Editing a nanobody against L17A

The target is eukaryotic L17A: MSSGAQGTKFRISLGLPTGALLNCADNTGARNLFIVAVKGSGTHLNRLPAASLGDMVMATVKKGKPELRKKILPCIVVRQAKPWRRKDGVFLYFEDNAGVIANPKGEMKGSAITGPVGKECADLWPRVASNSGVVV

The starting nanobody, numbered sequentially rather than by an antibody scheme: QVQLQESGGGLVQPGGSLRLSCAASGLTIRNYAMSWYRQAPGKERELVATTSPGGKHTQYADSVKGRFTISRDNAKNTVSLQMNSLKPEDTAVYYCNLVIILRLGVDQYWGQGTQVTVSS

This is the structural model for those sequences.
């Protein structure tokens, strides 16, 4: 029916292709996430599709609890290392790439997020925002 | 309409081998990750192996590492699972899986499954 995201995201530089690794910033017991699918896969054969801050991706848990490694899970990108430009002209970047495990509606599996969450992500995903301690 | 069809299952003795195949139709799998899952009676469906769109990156369940190999043939629009050194605990229905991320959500496609039975 309706998606879990609210509204559309201002265009952000794409830093996370399929095959990229995310730190897992939630408290589910996953330590990192391996991206297996991003938006735009299959639209252009010669183009490398990638995700950015605030995107939902599909990932596997590469390191973490065994039960989490049994499935491909939706994840939301909460930090991006590749710099991106905001509407006011300021460029920002995080020190790492990070994501949190969620369901397709954007509800987090965990209850807490370690470290900051980019505002673009928090604006799109209310459940991520509510579990965030610091939004930058 | 996207369809996935598994084949290659059967009855095999412990220590034996099987090669599963999954043919896709209704889309070209080139730019999608492809996965194999399995479900034993009374248990949850579990991820067995995943291969990235180009085949460059793979991941396996701990219980099958070193025994199973996932591969893909994008020209034939197929993904395969070579299963060696089979054990009774590998007995399950094996499913092929494809994930698509759309603007409004995530779709997953599943085949009907193929039975693998490893008799002791």

All structures and binding changes here are computed predictions, not laboratory measurements.

Problem: A mutant changes binder threonine 50 to lysine in CDR2 and valine 106 to alanine in CDR3. Thr50 grazes target Val36, Thr60 and Ile72; Val106 rests on target Met58. Does predicted binding go up, go down or stay flat?

Solution: Down sharply, and the starting design remains the current lead. No reliable pose emerges. A charge beside hydrophobic residues or a loss of packing could be responsible.

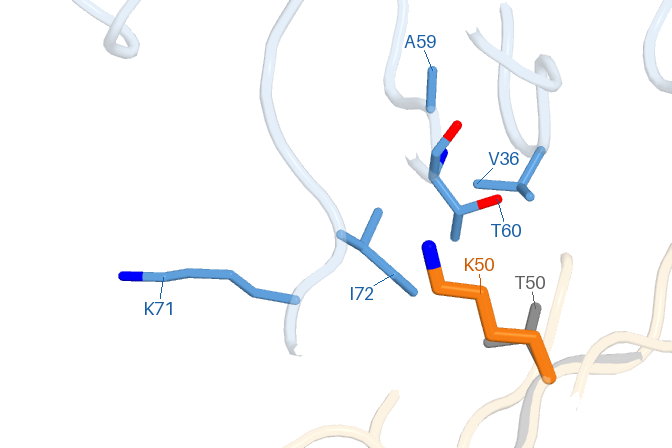
Threonine 50 to lysine, overlaid on the earlier pose, with the old side chain gray, the new orange, and target residues including Val36, Thr60 and Ile72 blue. Dashes in these pictures mark polar contacts in a single prediction; the text counts only contacts that most of the models share.

Problem: Binder Arg30, in CDR1, lies against target Leu45. Does changing arginine 30 to aspartate compromise binding?

Solution: No, predicted binding is about the same, and the edit is not kept. Asp30 has no stable contact, suggesting that Leu45 contributes little.

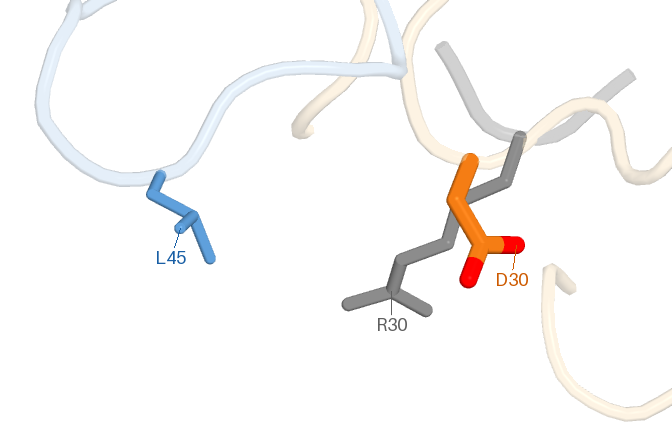
Arginine 30 to aspartate, near target Leu45.

Problem: Binder Ile101, in CDR3, nestles among target Ala37, Val38, Lys39, Val57 and Met58. Would binding be better or worse after changing isoleucine 101 to threonine?

Solution: Far worse, by prediction, so Ile101 stays. The mutant cannot be placed reliably. Threonine is probably too small and polar for this largely hydrophobic patch.

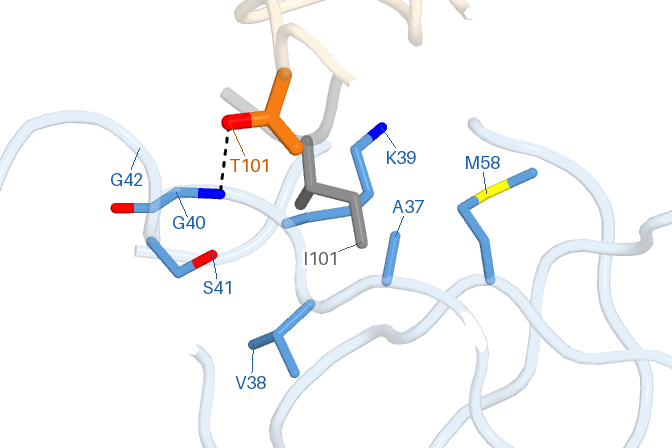
Isoleucine 101 to threonine, near target Ala37, Val38, Lys39 and Met58.

Problem: Binder Asn31, in CDR1, meets target Gly42, while CDR3's Leu104 has no consistent partner. How would changing asparagine 31 to arginine and leucine 104 to arginine alter engagement?

Solution: It strengthens predicted engagement, and this mutant becomes the current lead. Arg31 keeps the Gly42 contact and hydrogen-bonds to the backbone of target His44 and Arg47; Arg104 stays unengaged. Arg31's longer reach may help, though neither edit is tested alone.

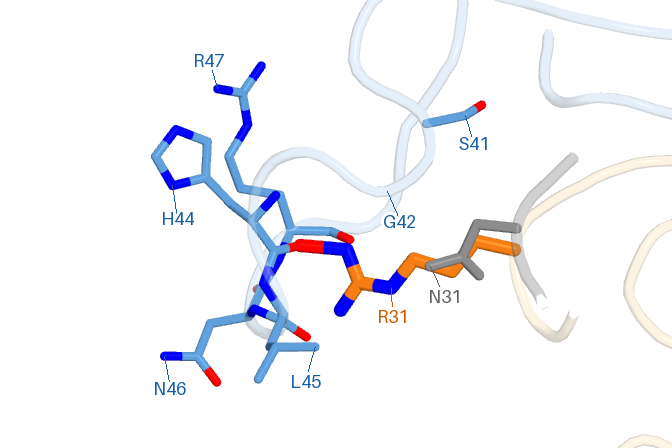
Asparagine 31 to arginine, near target Gly42, His44 and Arg47.

Problem: Binder Ser35, in CDR1, brushes target Ile72, and CDR3's Ile100 makes no stable contact. What would you expect from changing serine 35 to asparagine and isoleucine 100 to lysine?

Solution: Probably nothing: predicted binding is similar, and neither edit is kept. Asn35 only skims target Val36 and Ile72, and Lys100 finds no partner.

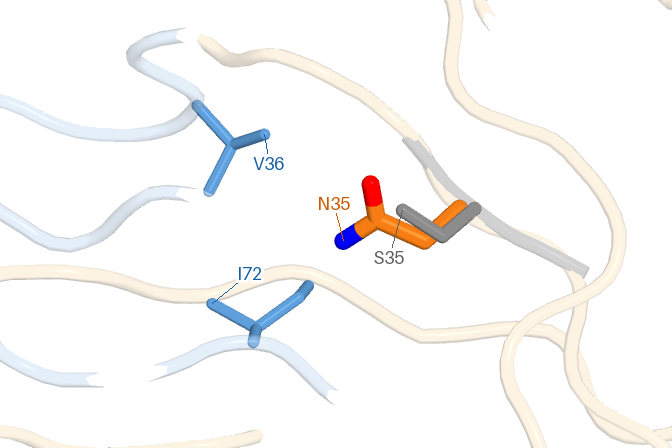
Serine 35 to asparagine, near target Val36 and Ile72.

Problem: Binder Ala33, in CDR1, touches target Val36, and Ile101 covers the target patch around Val38 and Met58. Up, down or flat: where does binding go on changing alanine 33 to leucine and isoleucine 101 to leucine?

Solution: Up by a large predicted margin, and both edits enter the current lead. Leu33 reaches target Val36, Ala37, Met58 and Ile72, while Leu101 adds target Met56. The pose shifts, bringing binder Thr50 against target Ile72 and binder Pro53 against target Ala37, although some other contacts lapse. Fuller hydrophobic coverage plausibly explains the gain.

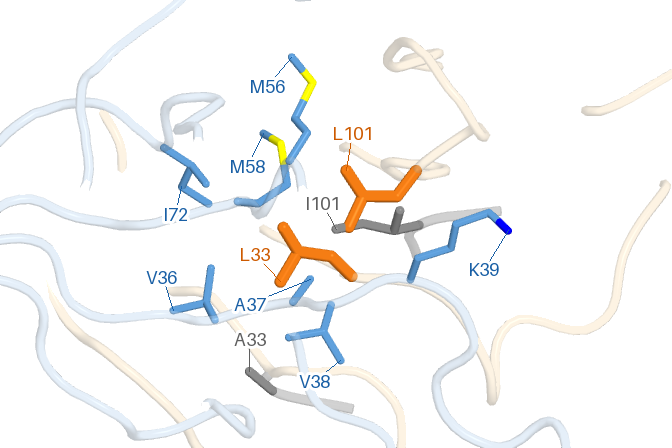
Alanine 33 to leucine and isoleucine 101 to leucine, near target Val36, Met56, Met58 and Ile72.

Problem: Binder Arg104 now leans on target Trp125 and hydrogen-bonds to the backbone of target Leu124. Does changing arginine 104 to asparagine compromise binding?

Solution: No, modelled binding is intact, and the current lead stands. The backbone of Asn104 bonds to target Ser3 instead, so the arginine's contacts appear dispensable.

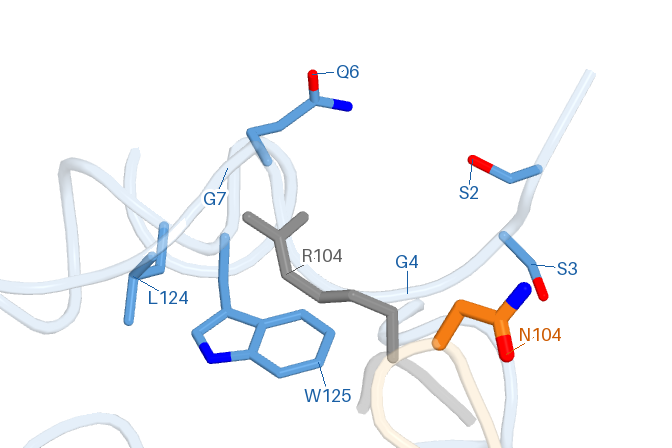
Arginine 104 to asparagine, near target Ser3, Leu124 and Trp125.

Problem: Binder Leu33 and Leu101 cover adjoining target patches that share Ala37 and Met58. Would the nanobody bind better or worse after changing leucine 33 to arginine and leucine 101 to tyrosine?

Solution: Much worse in the prediction, so both leucines stay. No dependable complex emerges. Buried charge at 33, an oversized ring at 101, or both may be the cause.

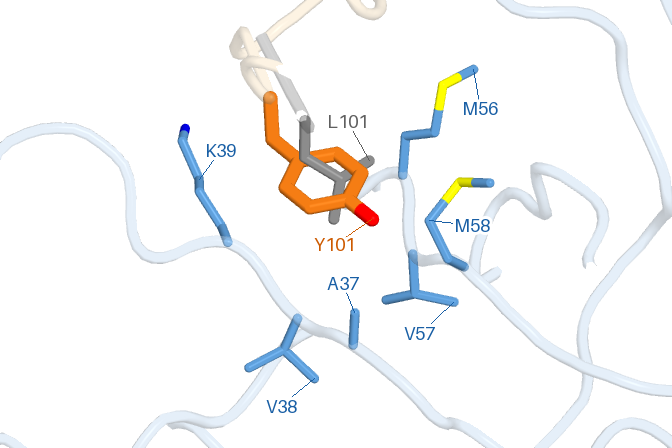
Leucine 101 to tyrosine, near target Ala37, Lys39, Met56 and Met58.

Problem: Binder Ser35 lightly touches target Ile72, and CDR3's Gly105 grazes target Met56 and Pro104. How would changing serine 35 to lysine and glycine 105 to alanine affect engagement?

Solution: It greatly weakens predicted engagement, and both edits are dropped. The pose becomes uncertain. Lysine may crowd the interface, or the loop may need glycine's flexibility.

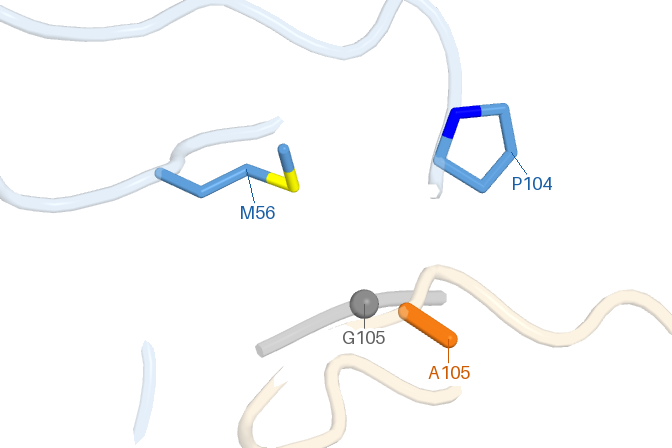
Glycine 105 to alanine, overlaid on the earlier pose, near target Met56 and Pro104.

Problem: Binder Arg30 has no lasting target contact in the current lead. What, if anything, would changing arginine 30 to asparagine do to binding?

Solution: Probably nothing: the prediction hardly moves, and Arg30 stays. Asn30 is equally unengaged, consistent with a tolerant position that also accepts aspartate.

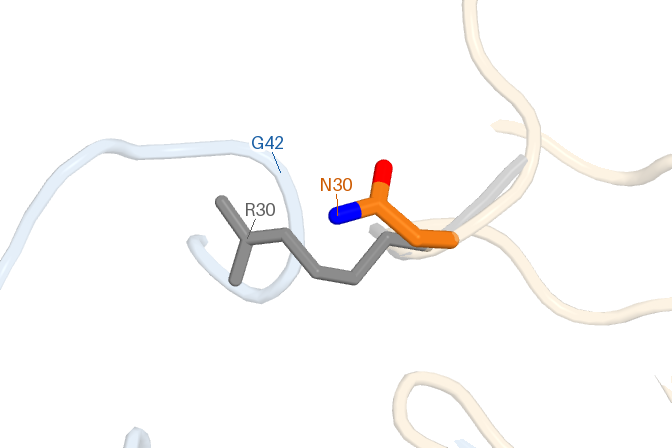
Arginine 30 to asparagine, near target Gly42.

Problem: Binder Leu33 sits against target Val36, Ala37, Met58 and Ile72. Does changing leucine 33 to glycine send binding up, send it down or leave it flat?

Solution: Down steeply, by prediction, so Leu33 stays. No convincing pose is found. Removing the side chain probably empties a central hydrophobic contact and may loosen the backbone.

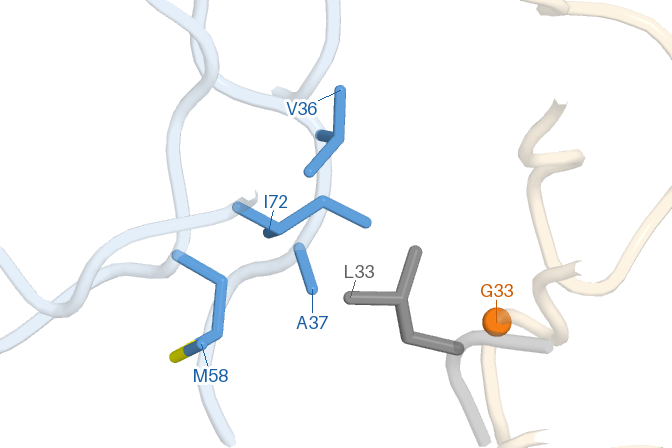
Leucine 33 to glycine, overlaid on the earlier pose, near target Val36, Ala37, Met58 and Ile72.

Problem: Binder Leu101 contacts target Ala37 through Lys39 and Met56 through Met58. Does changing leucine 101 to isoleucine compromise binding?

Solution: It doesn't; it strengthens predicted binding, and this mutant becomes the current lead. Ile101 gives up target Met56, which binder Val106 takes over while forming a backbone hydrogen bond with target Pro104. Binder Gln59 gains a bond to target Thr60, though links to target Arg69 and Lys70 are lost. Isoleucine's branching may seat CDR3 better. With position 101 restored, the earlier paired gain can be credited to Leu33.

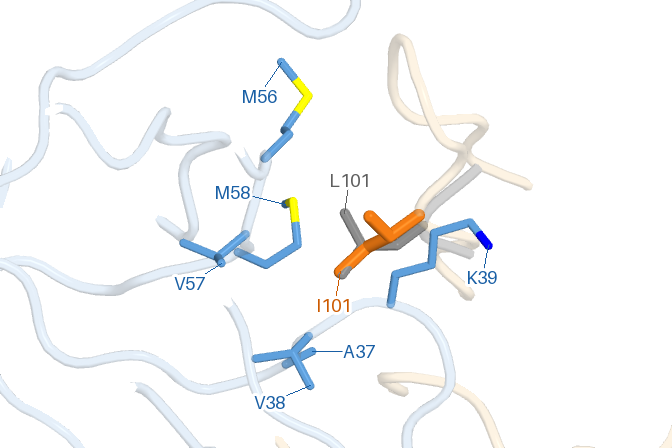
Leucine 101 to isoleucine, near target Ala37, Val38, Met56 and Met58.

Problem: Binder Leu102, in CDR3, just reaches target Lys39. Would binding be better or worse after changing leucine 102 to glutamine?

Solution: Neither; it is predicted to be similar, and Leu102 stays. Gln102 makes the same glancing contact, suggesting that hydrophobicity matters little here.

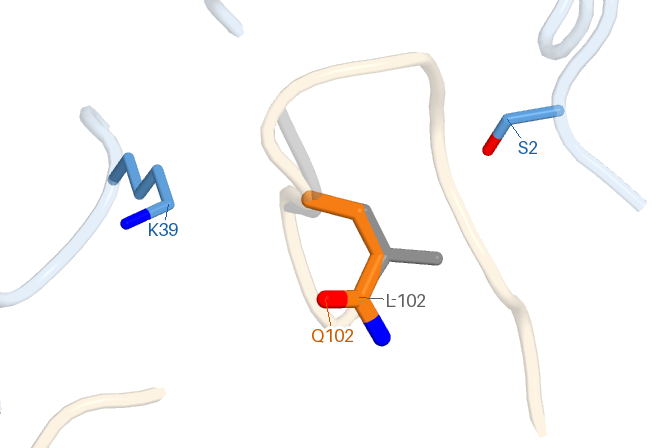
Leucine 102 to glutamine, near target Ser2 and Lys39.

Problem: Binder Ser35 makes slight contact with target Ile72. How would changing serine 35 to tyrosine alter engagement?

Solution: It severely weakens modelled engagement, so Ser35 stays. The mutant has no trustworthy pose. Since asparagine is tolerated here, limited room for a large ring is a likely explanation.

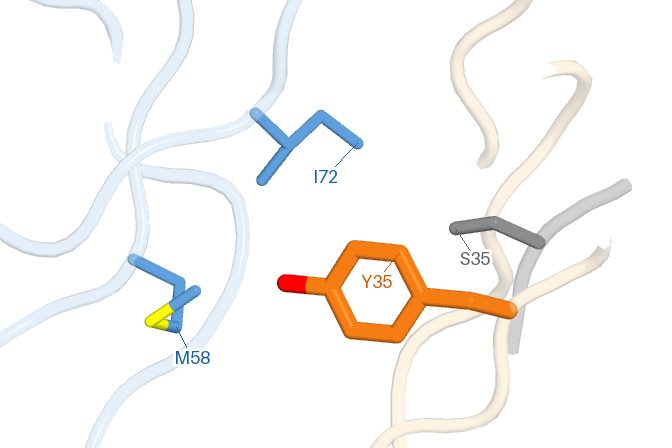
Serine 35 to tyrosine, near target Met58 and Ile72.

Problem: Binder Arg31 now only skims target Ser41, Gly42 and Thr43, and CDR2's Ser52 brushes target Val36. What would you expect changing arginine 31 to aspartate and serine 52 to aspartate to do to binding?

Solution: Probably weaken it, according to the prediction; neither edit is kept. Asp31 still grazes target Ser41 and Gly42, and Asp52 meets target Thr18, but binder Gln59 loses its bond to target Thr60. That loss, or the cost of partly burying a charge, may contribute.

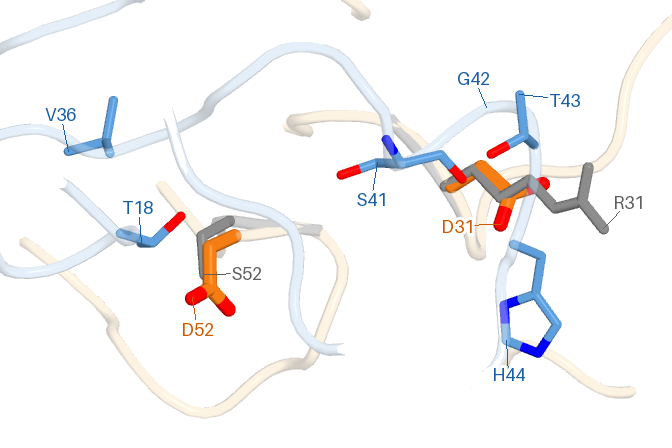
Arginine 31 to aspartate and serine 52 to aspartate, near target Thr18, Val36, Ser41 and Gly42.

Problem: Binder Ile101 occupies the target patch around Val38 and Met58, while CDR3's Arg103 grazes target Lys39 and Trp125. Is binding up, down or flat after changing isoleucine 101 to leucine and arginine 103 to tyrosine?

Solution: Down in the prediction, and the current lead stands. Leu101 regains target Met56, Tyr103 skims only target Lys39, and binder Val106 loses its backbone bond to target Pro104. Given the earlier comparison at 101, leucine alone could explain the decline.

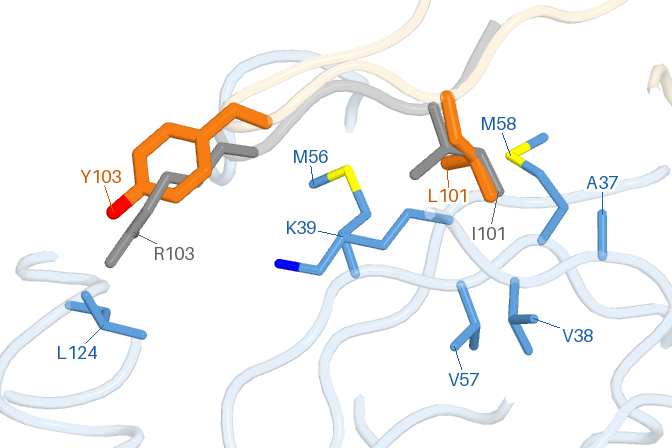
Isoleucine 101 to leucine and arginine 103 to tyrosine, near target Lys39, Met56 and Met58.

Problem: Binder Leu33 contacts target Val36, Ala37, Met58 and Ile72; binder Val106 contacts target Met56, Met58, Pro74 and Pro104. Does changing leucine 33 to isoleucine and valine 106 to threonine compromise binding?

Solution: Yes, predicted binding is badly compromised, and both edits are dropped. Ile33 no longer reaches target Met58, and Thr106 keeps the backbone bond to target Pro104 but loses valine's packing. Uncovering Met58 from both sides may be the cause, though the edits cannot be separated.

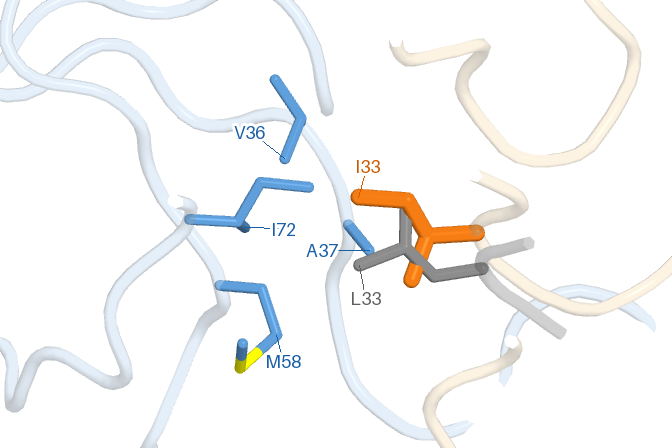
Leucine 33 to isoleucine, near target Val36, Ala37, Met58 and Ile72.

The best design overall carries Arg31, Leu33 and Arg104 and is predicted to bind far better than the start: QVQLQESGGGLVQPGGSLRLSCAASGLTIRRYLMSWYRQAPGKERELVATTSPGGKHTQYADSVKGRFTISRDNAKNTVSLQMNSLKPEDTAVYYCNLVIILRRGVDQYWGQGTQVTVSS

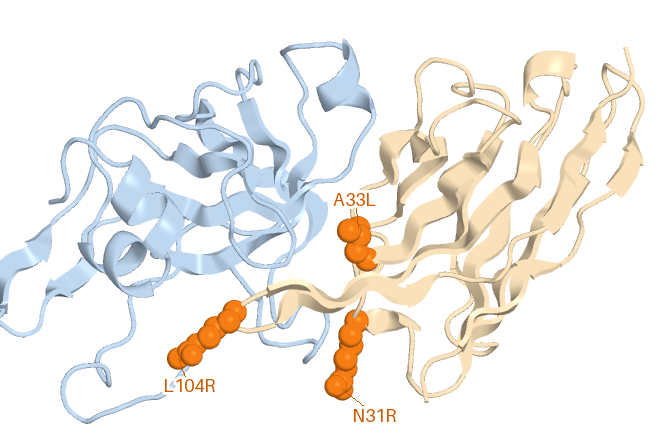
The final complex, with the target pale blue, the binder pale orange and side chains that differ from the start as orange spheres.

The predictions favor a binder that covers the target's hydrophobic strands around Val36, Ala37 and Met58, plus neighbouring Ile72, with well-fitted aliphatic side chains. Binder Leu33, Val99, Ile101 and Val106 all converge on target Met58. Shape matters: leucine outperforms alanine and glycine at 33, and isoleucine outperforms leucine and threonine at 101. Around this core, binder Leu47 and Thr50 cover target Ile72, binder Gln59 hydrogen-bonds to target Thr60 and Lys62, and the backbone of binder Val106 pairs with target Pro104.

Binder positions 30, 100, 102 and 104 tolerate the substitutions tried. The predictions disfavor a bulky ring at 35 and shrinking the side chain at 33 or 101. Paired edits also suggest caution with positive charge at 33, 35 or 50, aspartate at 31 or 52, and a smaller or polar residue at 106.